# Interface mutations in a nanobody designed against a Cro/CI family regulator

The target is a Cro/CI family transcriptional regulator from Neisseriales, or possibly one domain of it: MKKQFVLSYFGGPSRTARAIGIKPPSVHGWPDDIPDSAVGRIVRLRPDAWAAWVGLQCQADEGNPSLQPGNPAGR

The starting binder is a nanobody (VHH) of 126 residues: EVQLQASGGGLVQAGGSLRLSCAASGRTPGRFSRAWFRQAPGKEREFVTAISLVGGTTSYTDSVKGRFTISRDNAKNTVYLEMNSLKPEDTAVYYCATSSSAVVEEDIFYGPNAYWGQGTQVTVSS

Co-folded model of the target and the binder:
């Protein structure tokens, strides 16, 4: 999950920190791929951001319909 | 590049109703809020309302609460502004804006990740 997406989605570092209940210096210190603990907080506290992130990844793969869930065994 | 088309403006009498549409096309991935702003002649552009396209949270400026309703149709990539009990003071060019944020506060739409469409004229006669 990319730092740039999270900061854009929540409207900056301060809003991000408030949204998931952490301090702004922790957000500023994030690497480009945010820590797993931060992803876990987003999934629990703001599942809307997780759904939006997943939706963007699916749109990035839209040119390959054979990867759609309707085809696999156990599908 | 996202493109926003605002439509539905016109001339109505005071107390009348009007419905504006803001349709998005082009590169729309990663746009999670939509807003309406307005600018009356000789005045600064002002925030009217915004909606999150994720979860449907809304925000309204005080002067339109109870009269205006923002809504969305995500399947059509369109946001609507239903305006009721219109007043001459509502006369303005109405602009649609979008942001990469799901936040519905005014300042998000002045940031670097915001995009603005052309406006539609609303004229309310007394």
């Amino acid at each position: 999950m990319k730092k740039q997406f999270v900061l854009s989605y929540f409207g900056g570092p301060s809003r991000t920190a408030r949204a998931i209940g952490i301090k702004p210096p922790s957000v500023h210190g994030w690497p480009d791929d945010i820590p797993d603990s931060a992803v876990g907080r987003i999934v629990r506290l703001r599942p809307d951001a997780w759904a939006a992130w997943v939706g963007l990844q699916c749109q990035a793969d839209e040119g390959n319909p054979s990867l759609q869930p309707g085809n696999p065994a156990g599908r | 590049e996202v493109q926003l088309q605002a439509s539905g403006g016109g001339l109505v009498q005071a107390g009348g109703s009007l419905r504006l549409s803001c349709a998005a096309s082009g590169r729309t991935p990663g746009r999670f809020s939509r807003a309406w702003f307005r600018q009356a002649p000789g005045k600064e552009r002002e925030f009217v309302t915004a909606i999150s396209l994720v979860g449907g949270t809304t925000s309204y400026t005080d002067s339109v609460k109870g009269r205006f309703t923002i809504s969305r149709d995500n399947a059509k990539n369109t946001v609507y502004l239903e305006m009721n009990s219109l007043k001459p003071e509502d006369t303005a060019v109405y602009y649609c804006a979008t942001s990469s944020s799901a936040v519905v506060e005014e300042d998000i739409f002045y940031g670097p990740n915001a995009y603005w469409g052309q406006g539609t004229q609303v004229t309310v006669s007394s």

Residues are numbered sequentially along each chain, not by an antibody scheme. All structures and effects on binding described here come from computation rather than experiment.

The site is mostly helical. In the binder's first loop, CDR1, Phe32 rests against target Phe5, Tyr9, Ala52 and Leu56, while Val54 of CDR2 meets target Asp48. In CDR3, Ser101 and Ala102 form hydrogen bonds to the target backbone, Val103 lies against target Phe10 and Arg15, and Ile108 covers target Gly11. Binder Glu105 and Asp107 form salt bridges with the same Arg15.

Each mutant is built on and compared with the template, meaning the best design so far.

## CDR3 and the hydrophobic patch under CDR1

The first mutant changes binder Ser101 to Asp. The serine forms hydrogen bonds to the backbone of target Ser8 and Tyr9. Predicted binding after this mutation is much weaker, and no reliable binding arrangement emerges. Aspartate cannot donate a hydrogen bond as a hydroxyl does, and its negative charge is probably unwelcome beside backbone carbonyls.

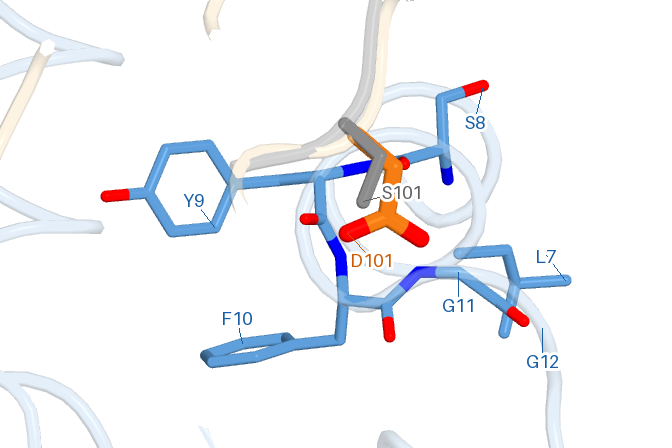
Ser101 to Asp is overlaid on the template's pose near target Ser8 and Tyr9, with the old side chain in gray, the new one in orange and target residues in blue. Here and below, any dashes link polar atoms that lie close in one sampled model; the description keeps to bonds found in a majority of the models.

Binder Val103 to Met lengthens the side chain that sits against target Phe10 and Arg15. For this binder, the mutation is predicted to hinder binding. Methionine reaches the same partners, but the binder moves on the target. A long, flexible chain may fit this spot less well than compact valine.

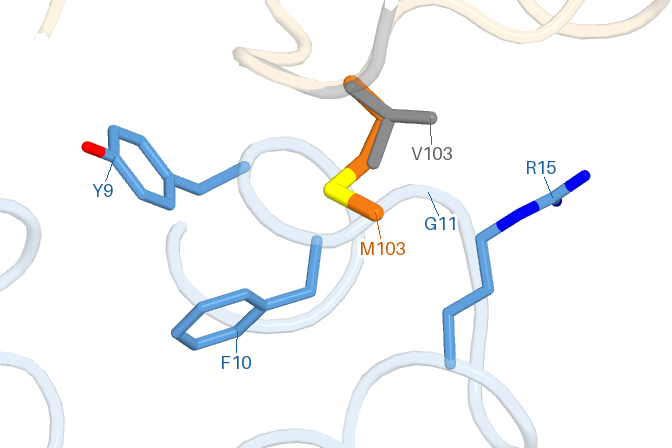
Val103 to Met is shown with target Phe10 and Arg15.

In CDR1, Phe32 to Leu removes the ring that contacts target Phe5, Tyr9, Ala52 and Leu56. If leucine is introduced here, binding is expected to weaken sharply. The mutant cannot be placed on the target with confidence. Leucine is still hydrophobic, so the patch likely needs the broad, flat surface of a ring next to its own aromatic residues.

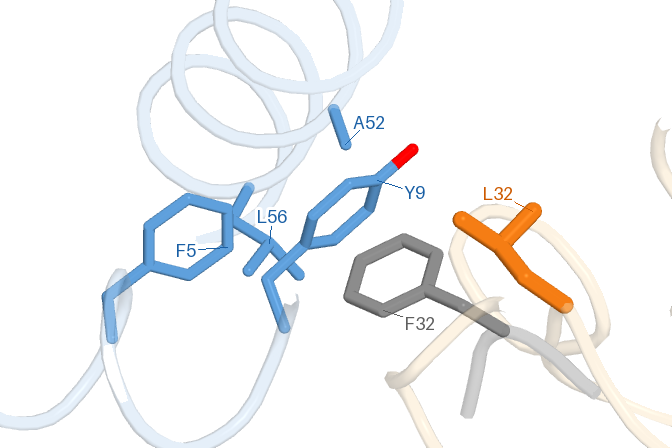
Phe32 to Leu is shown among target Phe5, Tyr9, Ala52 and Leu56.

Asn113 to Tyr enlarges a CDR3 residue that only grazes target Ser8. This mutant shows a large loss of predicted affinity and has no dependable pose. So faint an original contact does not explain the result, although the bulky ring might crowd the interface or disturb the shape of the loop.

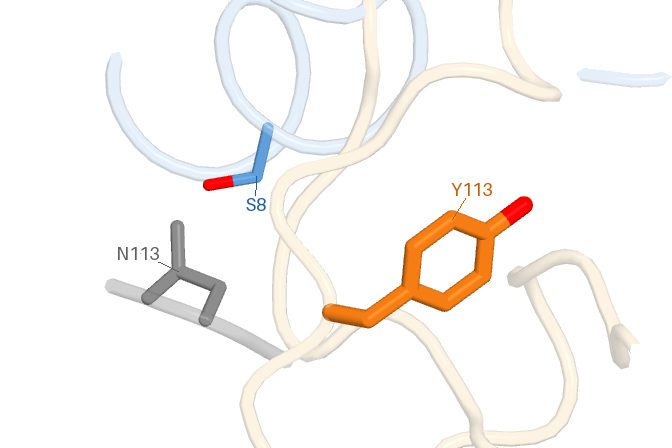
Asn113 to Tyr is overlaid on the template's pose beside target Ser8.

A double mutant combines binder Ser101 to Arg with Val103 to Met, altering the contacts with the backbone of target Ser8 and Tyr9 and with target Phe10 and Arg15. In the model, the pair seems to hurt binding badly, and the binder's position becomes uncertain. Met103 alone gives a milder loss, which suggests that arginine adds a penalty, perhaps by being too large to sit so close to the target backbone.

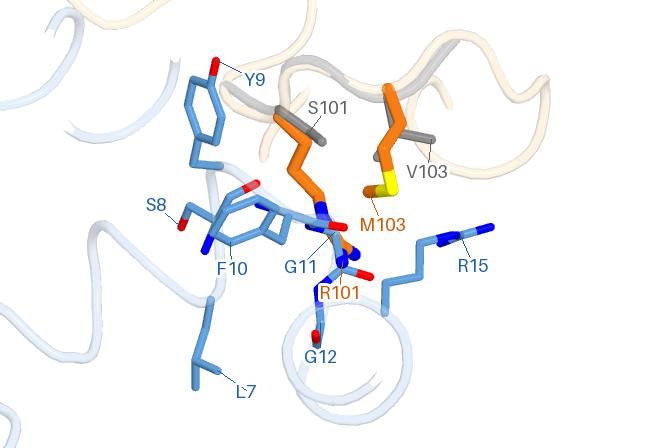
Ser101 to Arg and Val103 to Met are overlaid on the template's pose near target Ser8, Tyr9, Phe10 and Arg15.

Binder Ala102 to Gly removes a methyl group from a residue that leans on target Tyr9 and shares a backbone-to-backbone hydrogen bond with it. Computed binding with glycine worsens greatly, with no well-defined complex. Glycine could in principle make the same hydrogen bond, so lost packing and a more flexible loop are the likelier causes.

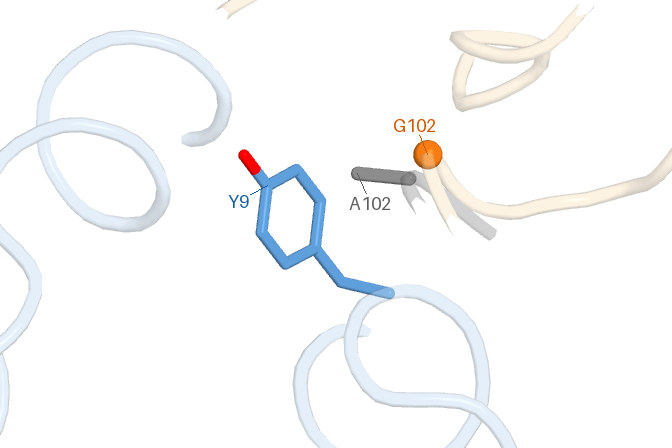
Ala102 to Gly is overlaid on the template's pose next to target Tyr9.

## CDR2 and the surface around target Tyr9

Ser52 to Asn changes a CDR2 residue that has no consistent contact with the target. Binding after this mutation is predicted to be stronger. The binder repositions, and Asn52 lightly brushes target Tyr9, Arg46 and Asp48. Its amide reaches farther than a hydroxyl and can both donate and accept hydrogen bonds, which plausibly suits this polar edge. Asn52 joins the template.

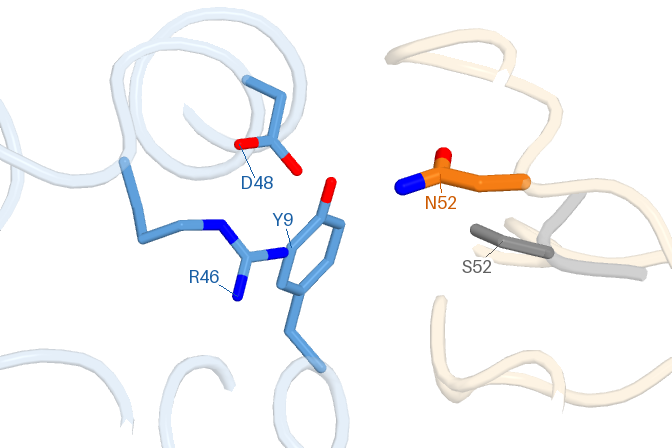
Ser52 to Asn is shown with target Tyr9, Arg46 and Asp48.

Binder Phe32 to Leu is repeated on the new template, where the ring still lies against target Phe5, Tyr9, Ala52 and Leu56. For this binder too, the mutation severely hinders modelled binding and leaves no trustworthy pose. The change in CDR2 apparently does not compensate for the missing ring.

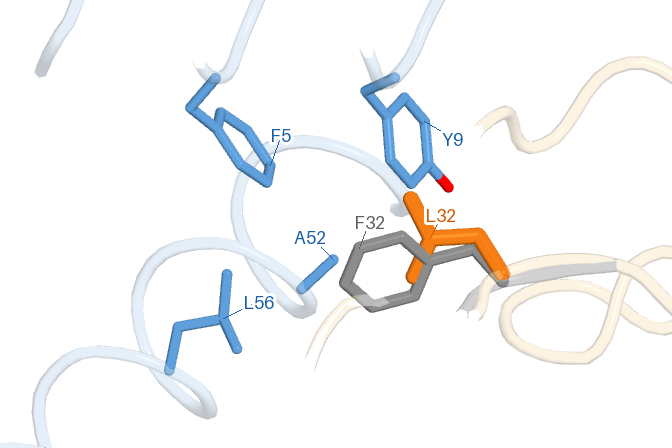
Phe32 to Leu is overlaid on the template's pose among target Phe5, Tyr9, Ala52 and Leu56.

Binder Asn52 to Met replaces the amide near target Tyr9, Arg46 and Asp48 with a longer, nonpolar chain. If this mutation is introduced, binding is expected to weaken. Met52 skims only target Arg46 and Asp48, and the binder shifts. In CDR3, Ser101 loses its hydrogen bond to the backbone of target Tyr9, and Val103 loses contact with target Phe10. The cost may therefore arise partly in a different loop from the mutation.

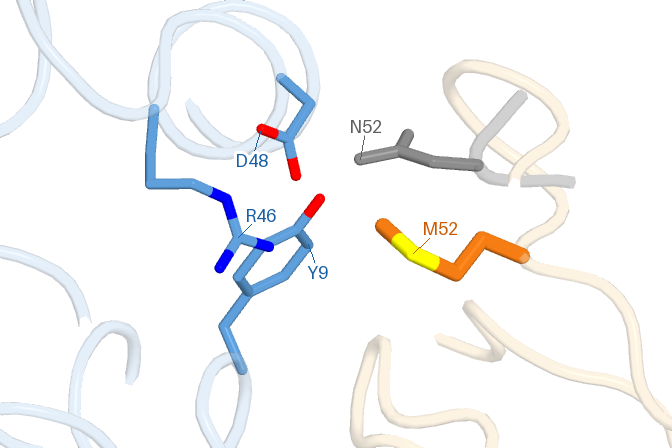
Asn52 to Met is shown beside target Tyr9, Arg46 and Asp48.

## The contacts with target Phe10, Arg15 and Leu56

The next mutant pairs binder Pro29 to Phe with Val103 to Trp. The proline is in marginal contact with target Leu56 and Gln59, and the valine rests on target Phe10 and Arg15. The result is a steep loss of predicted affinity, without a reliable pose. An oversized tryptophan would be consistent with the methionine result at position 103, but the effects of the two mutations cannot be separated.

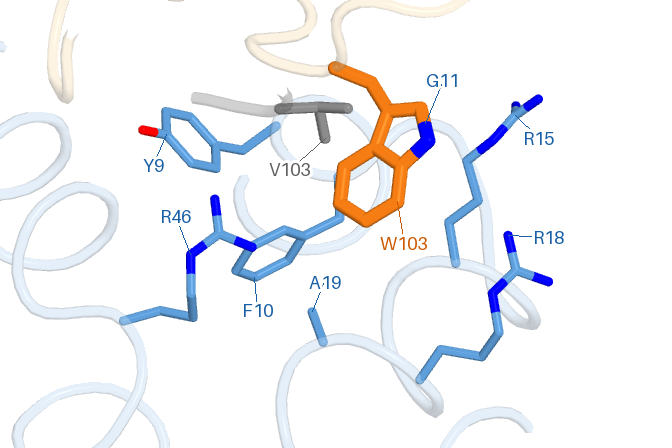
Val103 to Trp is shown with nearby target residues, including Tyr9, Phe10, Arg15 and Arg18.

Binder Ser101 to Asp is then combined with Val103 to Thr. In this template the serine bonds to the backbone of target Tyr9, while the valine meets target Phe10 and Arg15. The combination appears to hurt computed binding greatly, and the binder is not convincingly placed. Asp101 alone causes a large loss in the starting design, so this mutant says little about threonine.

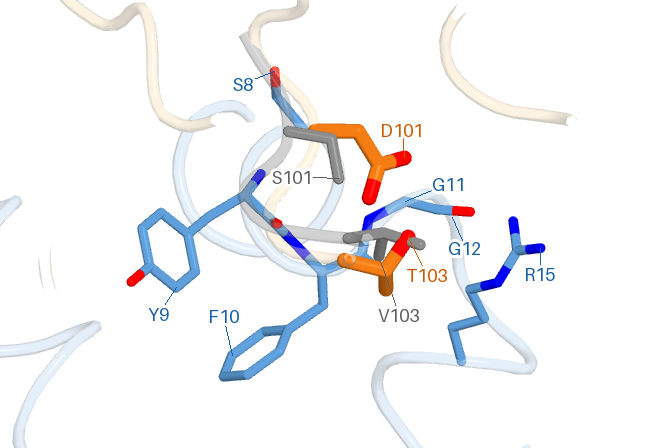
Ser101 to Asp and Val103 to Thr are overlaid on the template's pose near target Tyr9, Phe10 and Arg15.

Binder Val103 to Leu adds a single carbon to the side chain facing target Phe10 and Arg15. Predicted binding with leucine worsens sharply, and no clear pose results. Leucine branches one carbon farther from the backbone than valine does, so shape probably matters here as well as hydrophobicity.

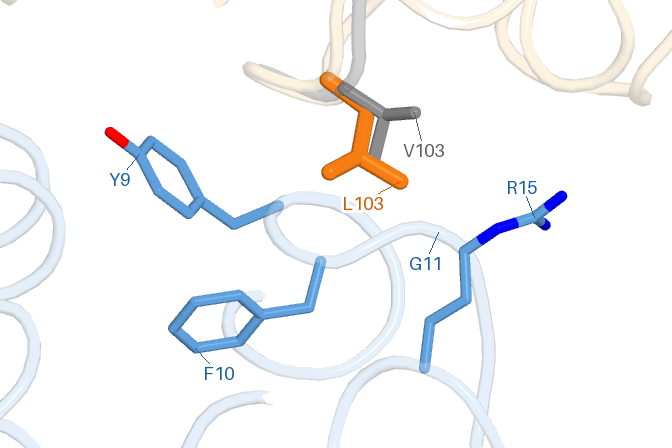
Val103 to Leu is shown with target Tyr9, Phe10, Gly11 and Arg15.

Binder Phe32 to Ile puts a beta-branched side chain where the ring meets target Phe5, Tyr9, Ala52 and Leu56. Modelled binding after this mutation is far weaker, and the complex is poorly defined. Isoleucine thus behaves like leucine, supporting the inference that a smaller aliphatic group cannot cover this patch.

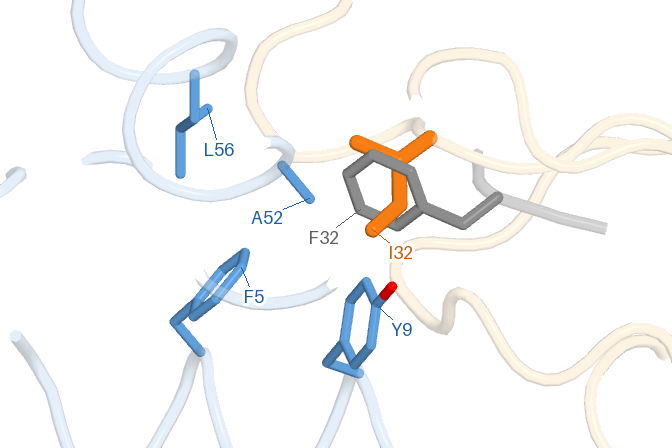
Phe32 to Ile is shown among target Phe5, Tyr9, Ala52 and Leu56.

Pro29 to Arg places a long, charged residue in CDR1, where proline just reaches target Leu56 and Gln59. For this binder, the mutation helps predicted binding. The pose adjusts, and Arg29 lies against target Leu56, Ala73 and Gly74. Its length likely provides packing that proline cannot, and removing proline may also let the loop settle differently. The template now carries Arg29 and Asn52.

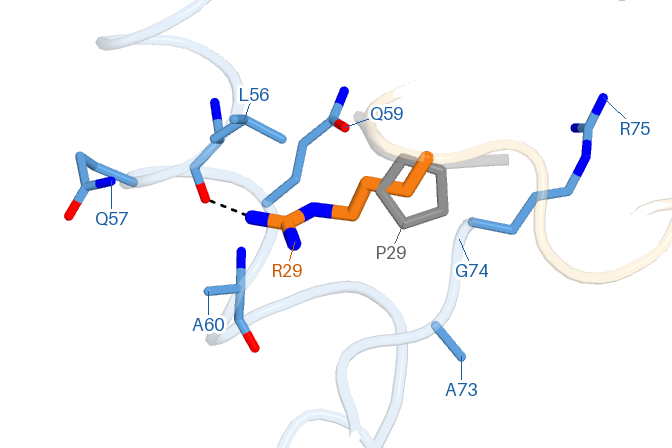
Pro29 to Arg is shown with target Leu56, Gln59, Ala73, Gly74 and their neighbors.

Binder Val103 to Leu recurs on this template, again at the contact with target Phe10 and Arg15. With leucine introduced, binding is expected to weaken greatly. Leu103 keeps both partners, but the binder is displaced, and a hydrogen bond that the template now has between binder Asn52 and target Asp48 disappears. As with methionine, the larger side chain seems to fit only by moving the rest of the interface.

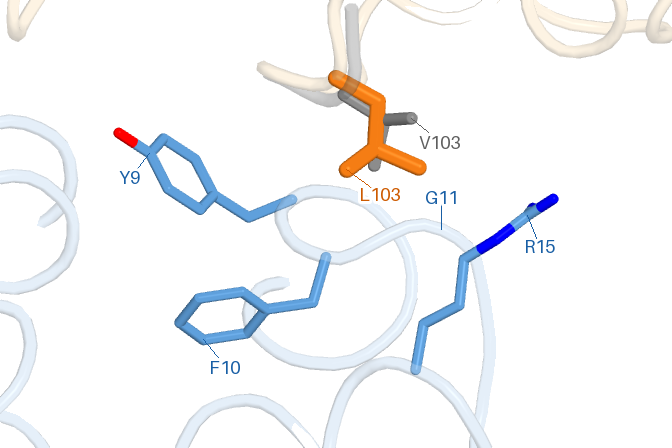
Val103 to Leu is shown in the Arg29 background beside target Phe10 and Arg15.

## The edges of CDR1 and CDR2

Binder Gly30 to Leu adds a side chain where glycine makes only a glancing contact with target Leu56. This mutant is about level with the template in predicted affinity. Leu30 settles against target Leu56, and in the altered pose binder Phe32 reaches target Pro69, binder Val54 meets target Tyr9, and binder Asn77 forms a hydrogen bond to target Gln68. However, binder Ser100 and Ser101 lose their hydrogen bonds to target Ser8. The gains and losses presumably cancel, and the mutation is not retained.

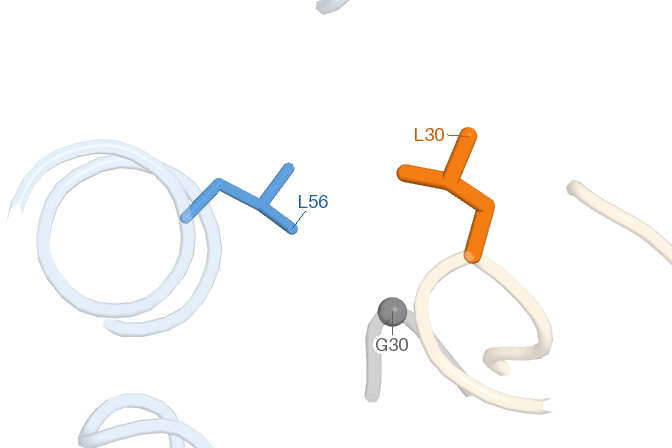
Gly30 to Leu is shown next to target Leu56.

Gly26 to Asp adds a negative charge at a CDR1 position with no persistent target contact. The mutation seems to hurt modelled binding. The binder moves, but Asp26 also finds no stable partner, so direct contacts do not account for the loss. Glycine may allow a loop conformation that is harder for aspartate to adopt.

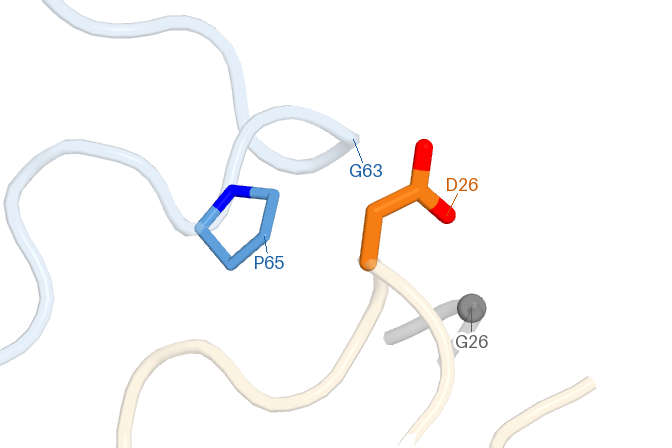
Gly26 to Asp is shown near target Gly63 and Pro65, with the template overlaid on the mutant's pose.

Arg31 to Phe in CDR1 comes together with Gly55 to Thr in CDR2. The arginine has no regular contact with the target, and the glycine only grazes target Asp48. Predicted binding with this pair improves. Phe31 likewise has no steady partner, whereas Thr55 presses against target Asp48. As the binder shifts, its Val54 gains contact with target Tyr9 and its Asn52 loses the hydrogen bond to target Asp48. Closer CDR2 packing is a plausible cause, but neither mutation is tested alone, and Phe31 could act indirectly. Both are kept.

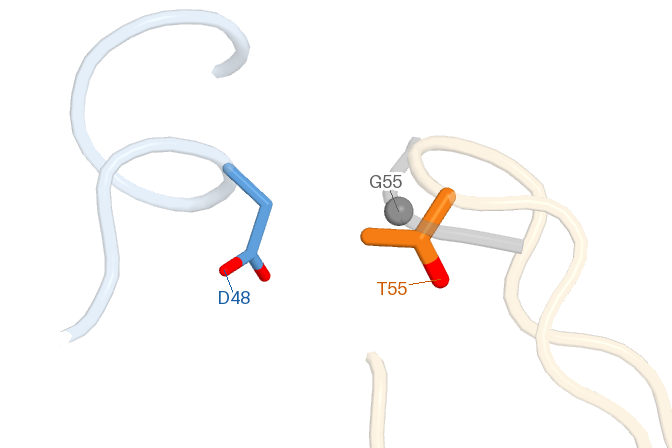
Gly55 to Thr is shown beside target Asp48.

## The whole interface

The best design carries Pro29 to Arg, Arg31 to Phe, Ser52 to Asn and Gly55 to Thr. It is predicted to bind far better than the starting design, and its interface is modelled with confidence.

Its sequence is: EVQLQASGGGLVQAGGSLRLSCAASGRTRGFFSRAWFRQAPGKEREFVTAINLVTGTTSYTDSVKGRFTISRDNAKNTVYLEMNSLKPEDTAVYYCATSSSAVVEEDIFYGPNAYWGQGTQVTVSS

In this complex, binder Arg29 lies against target Leu56 and Gln59, forming hydrogen bonds to Gln59 and to the backbone of Leu56. Binder Ser100 forms a hydrogen bond to target Ser8, and the original salt bridges to target Arg15 remain.

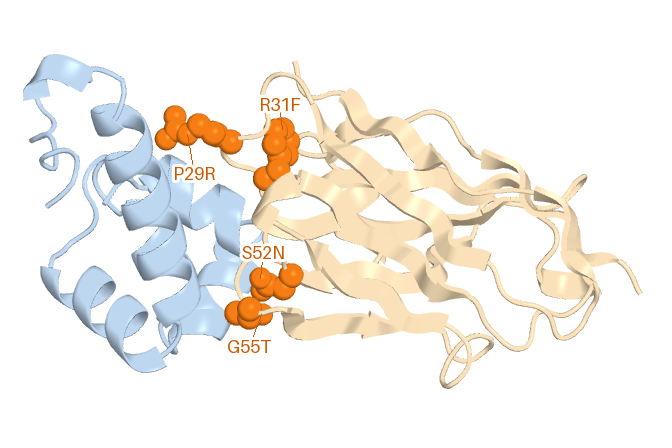
The final complex is shown with the target in pale blue, the binder in pale orange and the side chains that differ from the start as orange spheres.

The predictions favor a binder that preserves a closely fitted core. At binder position 32 they favor aromatic phenylalanine over leucine or isoleucine for the patch formed by target Phe5, Tyr9, Ala52 and Leu56. In CDR3 they favor the small hydrogen-bond donor Ser101 and the methyl-bearing Ala102 along target Tyr9, followed by compact Val103 against target Phe10 and Arg15. The acidic binder residues Glu105 and Asp107 complement that arginine, although no mutant tests their contribution.

The predicted gains come from around this core: a long side chain capable of hydrogen bonding at binder position 29, a polar amide at 52, and Phe31 and Thr55 taken together. The predictions disfavor charge at binder position 101, glycine at 102, larger side chains at 103, methionine at 52, tyrosine at 113 and aspartate at 26. Overall, they favor extending contact toward target Asp48, Leu56 and Gln59 while keeping CDR3 seated against the target backbone.